The target was a DinB family protein from Chloroflexota.

Target sequence: MLTHEKQFLAARWEKQRNRLKALVAEAEKYRDQEIYRGWKLKEFLAHMSGWDDAVLDALRAHAAGGPMKTPATRGVDAFNAQTVSTRETLDYEHIRREWDRSHELTIQAIRDLPDEKIVQPLTFPWGEFGTVAYLVEIFVDHEEEHAAHLRQWLEEPGRVVSETH

Starting minibinder sequence: MSEEEAMKRLQKTLKELEPLADDPNFVEIAKKRFREVLKEMGIVNALYVGLVKTKKGRIDVIVKPDGEVIVLVHEKIEL

Predicted structure:
């Protein structure tokens, strides 16, 4: 049943986010130190919240049958830079709450997809055409990679992780 | 055959194809195999979505209610 597929995809992303949240909680006492060059915990979370928002917009447009919103078609690096810069003046507590809220909305958008939309391809935030299942896997893998970097960093806070962004 | 049983059969078919995911002819192989399986099942309204890992990324496989098989080849993206 397609209802099971929606629940499976939502649960898979929730599981990964919960693992990442545990690491973020450990990292909070070191939030004045850089994880990646130029990024403290605030920028790390802002980056992920920006993608949550883009995915949410894509899922909502898909559910409604368009029009598609593709905020990352000028380039992933440009989108990442914009995501971080537009949140520069917000404090950590604001970004931390936004990260939770953006996740909750995005997960609910997956669960609320009409059954026929789970099998129909959609346009991704960067313009690629693919399935909801692939979109979810991209972001599960993305968060797993960041979790691995954060775990490594927590072994020796203050030593910047090699940049992959 | 129930929808649930049909979906399990299609998922099993995708699993059997996974070792061939990096074959340059995978798209043709997969379309042919899924069409054969759909013929055997006699189901017009089966729906299926699945992913296969490749060296360069992923492949999406979609079986539509009319029996159309769509195969989308994706390369890894860095976010």
């Amino acid at each position: 049943m397609l209802t099971h597929e929606k629940q499976f995809l939502a649960a898979r992303w929730e599981k990964q986010r919960n693992r990442l949240k545990a690491l973020v909680a450990e990292a909070e006492k070191y939030r004045d130190q850089e994880i990646y060059r130029g990024w403290k915990l605030k920028e790390f979370l802002a980056h992920m919240s920006g993608w949550d928002d883009a995915v949410l917009d894509a899922l909502r447009a898909h559910a409604a049958g368009g029009p598609m919103k593709t905020p990352a078609t000028r380039g992933v690096d440009a989108f990442n830079a914009q995501t971080v810069s537009t949140r520069e003046t917000l404090d950590y507590e604001h970004i931390r709450r936004e990260w939770d809220r953006s996740h909750e909305l995005t997960i609910q958008a997956i669960r609320d997809l009409p059954d026929e939309k789970i099998v129909q391809p959609l346009t991704f935030p960067w313009g690629e055409f693919g399935t909801v299942a692939y979109l979810v896997e991209i972001f599960v893998d993305h968060e797993e990679e960041h979790a691995a970097h954060l775990r490594q960093w927590l072994e020796e806070p203050g030593r910047v992780v090699s940049e992959t962004h | 055959m129930s929808e649930e049983e049909a979906m399990k059969r299609l998922q099993k078919t995708l699993k059997e194809l996974e070792p061939l995911a990096d074959d340059p002819n995978f798209v043709e192989i997969a379309k042919k195999r899924f069409r054969e399986v759909l013929k055997e099942m006699g189901i017009v309204n089966a729906l299926y979505v699945g992913l296969v890992k490749t060296k360069k990324g992923r492949i999406d496989v979609i079986v539509k209610p009319d029996g159309e098989v769509i195969v989308l080849v994706h390369e890894k993206i860095e976010l």

All structures, and all verdicts on whether a mutation helped, hurt or maintained binding, were computed rather than measured.

Lysine in place of both Arg58 and Ile77 probably left the binder holding the target less tightly. On the binder's second strand, Arg58 had formed salt bridges with target Glu137 and Asp141; lysine kept only the Glu137 bridge. At loop position 77, lysine still met target Trp126 but lost Val76. Either loss could have mattered, and the starting design remained the baseline.

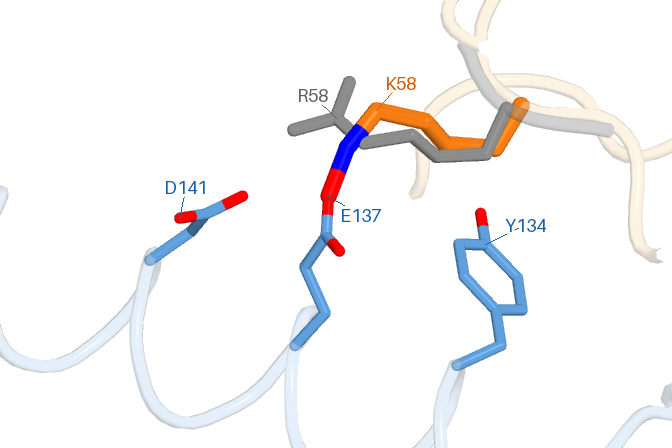
Lysine in place of binder Arg58 near target Tyr134, Glu137 and Asp141, with the old side chain gray, the new one orange and target residues blue. In every panel, a dashed line is a polar contact in that particular model; a bond that most other predictions lack is treated as absent in the text.

With serine in place of Leu79, the complex was predicted to form far less readily. This leucine, at the tip of the binder's terminal loop, had nestled among target Trp51, Trp126, Ile138, Phe139 and His142, its backbone hydrogen-bonded to His165. The variant could not be placed reliably, presumably because a small polar side chain cannot fill that largely hydrophobic pocket. Leucine stayed.

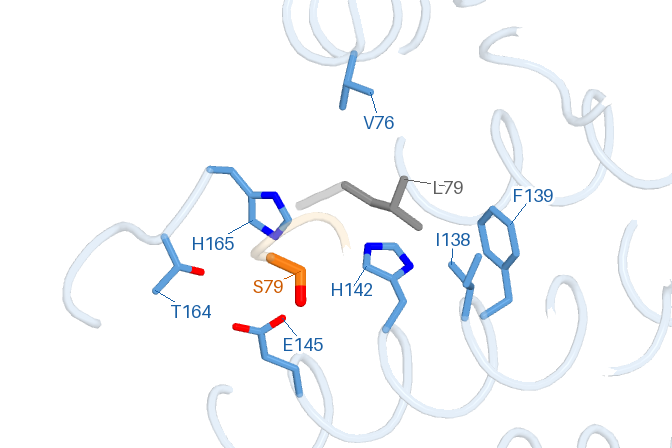
Serine in place of Leu79, overlaid on the earlier pose, near target Ile138, Phe139, His142 and His165.

Given glutamine in place of Asp60 and asparagine in place of Ile62, the model expected greatly diminished binding. Both positions lay on the second strand. Asp60 had hydrogen-bonded to target Thr131, including its backbone, while Ile62 had rested against Pro121 and Thr131. No dependable complex emerged, and the pair was dropped without separating the loss of charge from the loss of hydrophobic surface.

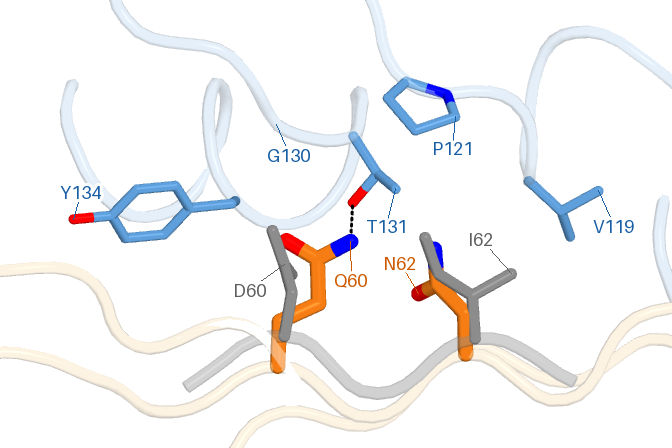
Glutamine in place of Asp60 and asparagine in place of Ile62, near target Pro121, Thr131 and Tyr134.

When the binder took on methionine in place of Ile70, its predicted engagement with the target was enhanced. Isoleucine on the third strand had made no lasting contact, whereas methionine reached target Pro121, plausibly because it is longer and more flexible. Binder Tyr48 also picked up target Thr131 and Ala133, while binder Leu47 and Val49 lost contacts. This design became the baseline.

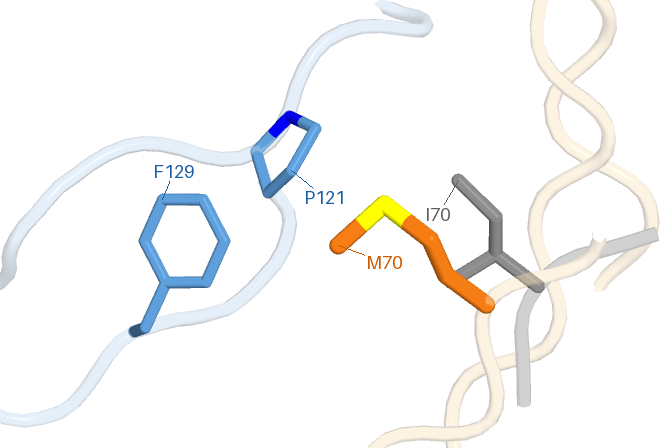
Methionine in place of Ile70, near target Pro121 and Phe129.

In the design with only lysine in place of Arg58, modelled binding was much weaker than in the baseline. Lysine again kept target Tyr134 and Glu137 but lost the bridge to Asp141. Arginine's broad guanidinium group seemed better able to span both carboxylates, and new contacts from binder Leu47 to target Leu2 and Val119 did not compensate. Arginine was retained.

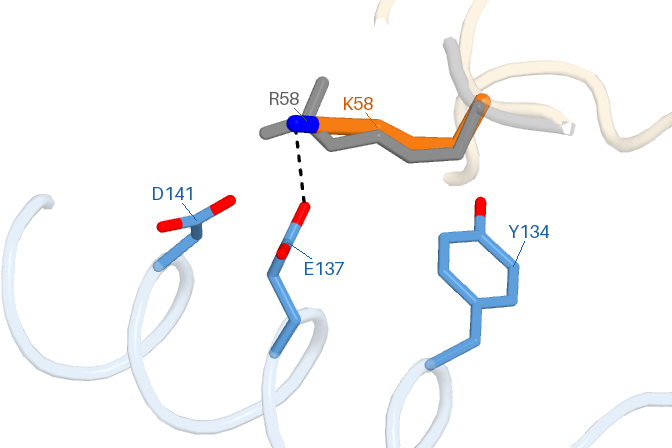
Lysine in place of Arg58, near target Tyr134, Glu137 and Asp141.

Glycine in place of Leu72 probably left the binder attached about as tightly. The third-strand leucine had lain against target Pro121 and Phe129, and glycine touched neither. Elsewhere, binder Leu47 and Val49 gained contacts as Tyr48 lost its own. The leucine's packing appeared dispensable, but the baseline was unchanged.

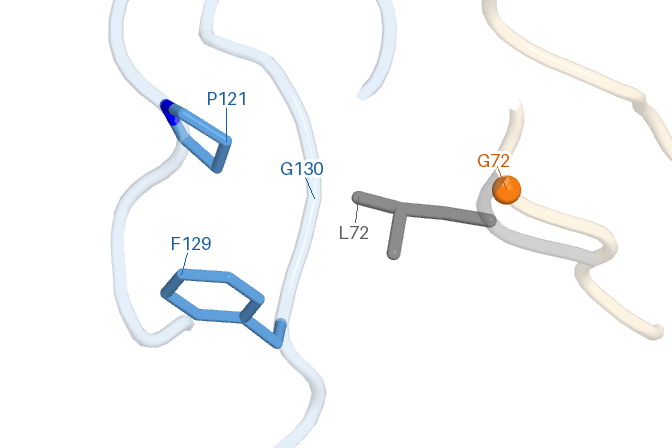
Glycine in place of Leu72, near target Pro121, Phe129 and Gly130.

With lysine in place of Leu72, the modelled complex formed much less readily, and the binder had no reliable position. Since glycine had been tolerated, losing leucine was an unlikely explanation. More likely, a long, charged side chain was costly beside the nonpolar target residues Pro121 and Phe129. The mutation was discarded.

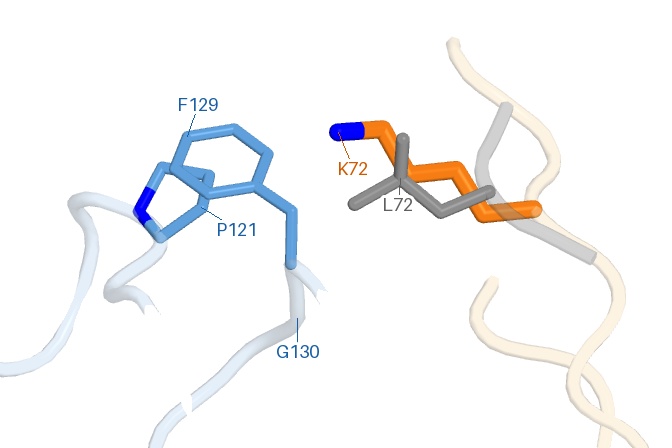
Lysine in place of Leu72, near target Pro121, Phe129 and Gly130.

Given phenylalanine in place of Ile62, the model expected sharply reduced binding and offered no trustworthy arrangement of the complex. Isoleucine had fitted against target Pro121 and Thr131. Phenylalanine is also hydrophobic, so its bulk and rigid ring were the likelier problem. Isoleucine stayed.

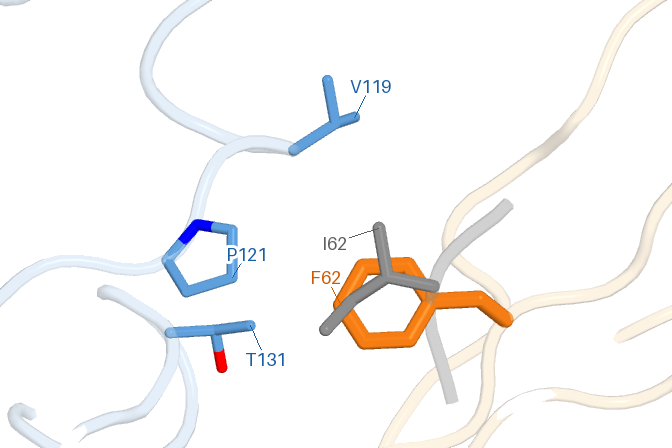
Phenylalanine in place of Ile62, near target Val119, Pro121 and Thr131.

Once the binder carried glutamate in place of Arg58 and lysine in place of Glu75, its predicted engagement was impaired. Glu58 still touched target Tyr134, but put a negative charge beside Glu137 and Asp141, where the salt bridges had been. Third-strand position 75 only grazed target Glu128 and Tyr134 with either residue. Repulsion at 58 was the likelier cause, perhaps softened by a new bridge from binder Lys53 to target Glu137. Neither mutation was kept.

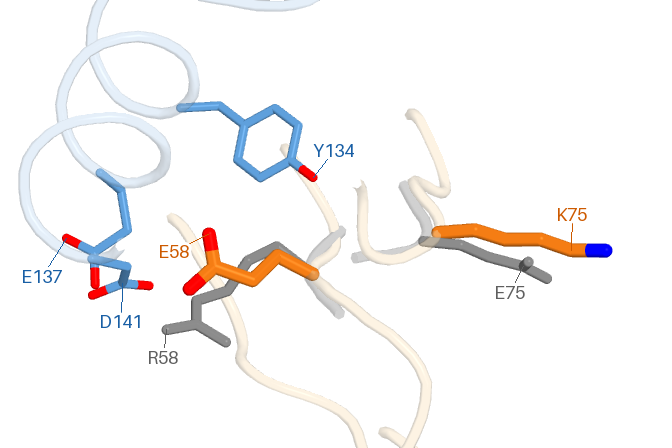
Glutamate in place of Arg58 and lysine in place of Glu75, with target Tyr134, Glu137 and Asp141.

In the design with phenylalanine in place of Glu3 and glutamate in place of Asp60, computed binding was stronger than in the baseline. On the binder's first helix, Phe3 met target Met1, where glutamate had made no steady contact. The longer Glu60 preserved the hydrogen bonds to target Thr131 and also reached Tyr134. Binder Leu47 and Val49 regained contacts, while Tyr48 lost its own. Neither mutation could be credited alone, and both entered the baseline.

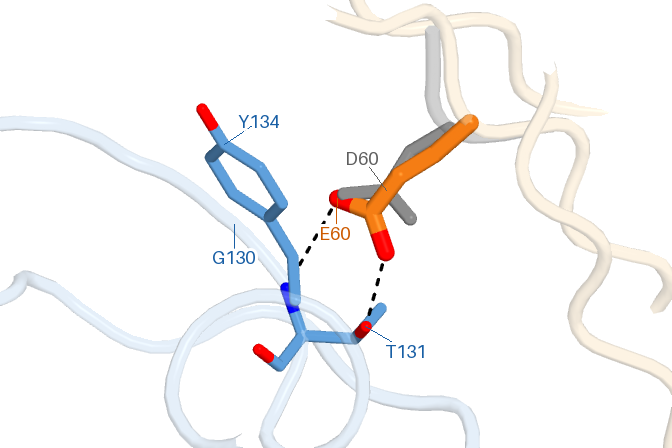
Glutamate in place of Asp60, near target Gly130, Thr131 and Tyr134.

Tyrosine in place of Leu47, together with valine in place of Leu79, probably left binding about as tight. At loop position 47, tyrosine touched target Leu2 and Val119 as leucine had. Val79 kept the pocket contacts except target Ile138, which binder Ile77 picked up. Unlike serine, valine apparently offered enough hydrophobic surface, though the mutations could have offset each other. The baseline stood.

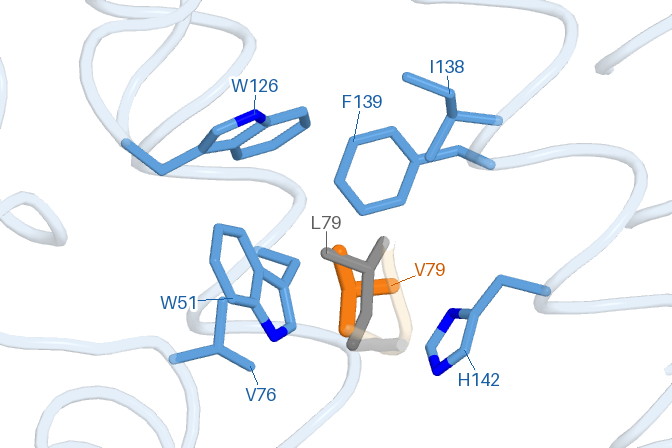
Valine in place of Leu79, near target Trp51, Trp126, Ile138, Phe139 and His142.

With methionine in place of Glu60, the complex was expected to form far less readily and could not be modelled with confidence. Methionine has comparable reach but lacks the carboxylate, which suggested that hydrogen bonding to target Thr131 mattered more than lying against Tyr134. Glutamate was retained.

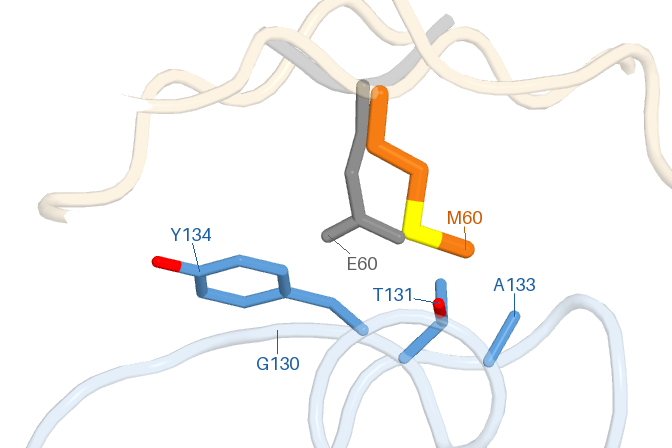
Methionine in place of Glu60, overlaid on the earlier pose, near target Thr131, Ala133 and Tyr134.

Given asparagine in place of Leu51 and valine in place of His74, the model expected greatly diminished binding. First-strand Leu51 had leaned on target Tyr134 and Glu137, while third-strand His74 had touched Tyr134 and hydrogen-bonded to Glu128. The variant's placement was uncertain, and either the lost nonpolar cover or the lost hydrogen bond could have been responsible. Both mutations were dropped.

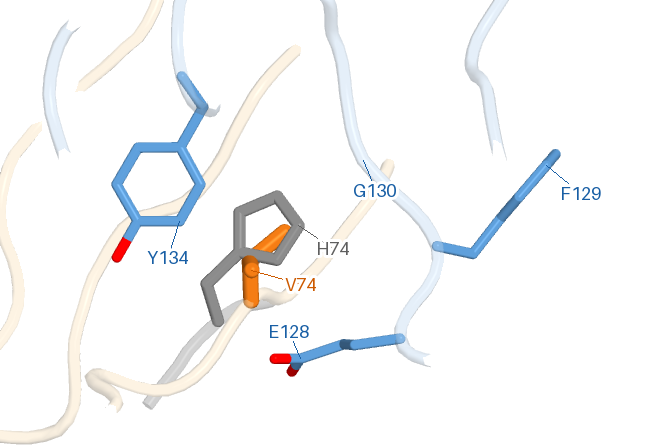
Valine in place of His74, near target Glu128, Phe129 and Tyr134.

When the binder took on alanine in place of Leu47, its predicted engagement was enhanced. The smaller loop residue kept target Leu2 and gave up Val119, so the contacts did not explain the gain. This design became the baseline.

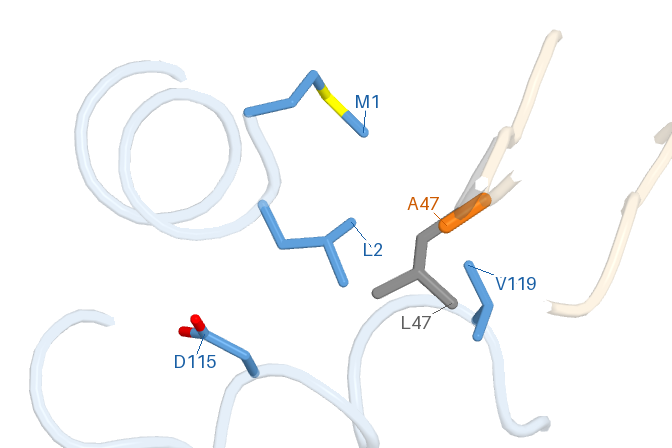
Alanine in place of Leu47, near target Met1, Leu2 and Val119.

In the design with phenylalanine in place of Met70 and methionine in place of Ile77, predicted binding was weaker than in the baseline. Phe70 lost the contact with target Pro121. Met77 kept target Trp126 but lost Val76, as lysine had there. Either loss could have contributed, and neither mutation was kept.

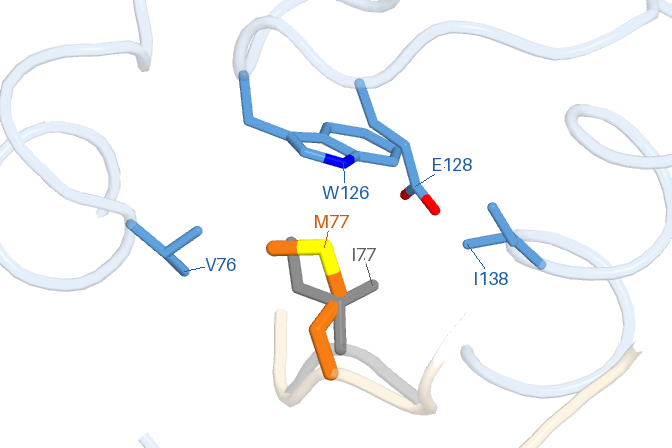
Methionine in place of Ile77, near target Val76, Trp126 and Ile138.

The best design carried Phe3, Ala47, Glu60 and Met70. It was predicted to bind far better than the starting design, with a confidently modelled interface.

Final sequence: MSFEEAMKRLQKTLKELEPLADDPNFVEIAKKRFREVLKEMGIVNAAYVGLVKTKKGRIEVIVKPDGEVMVLVHEKIEL

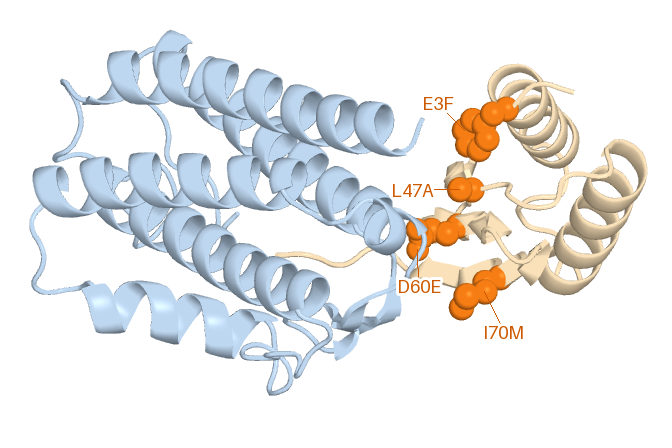
The final complex, with the target pale blue, the binder pale orange and side chains that differ from the start as orange spheres.

Overall, the predictions favored a binder with arginine at 58 to bridge target Glu137 and Asp141, a carboxylate at 60 to hydrogen-bond with target Thr131, and an aliphatic residue at 79 for the pocket around target Trp51, Trp126 and Phe139. Beside target Pro121, they favored isoleucine at binder position 62 and methionine at 70, while 72 accepted leucine or glycine. Alanine was preferred to leucine at 47. Support for binder Phe3, Leu51, His74 and Ile77, and for glutamate over aspartate at 60, came only from paired mutations. The predictions argued against lysine or glutamate at 58, methionine at 60, an aromatic ring at 62, lysine at 72 and a small polar residue at 79.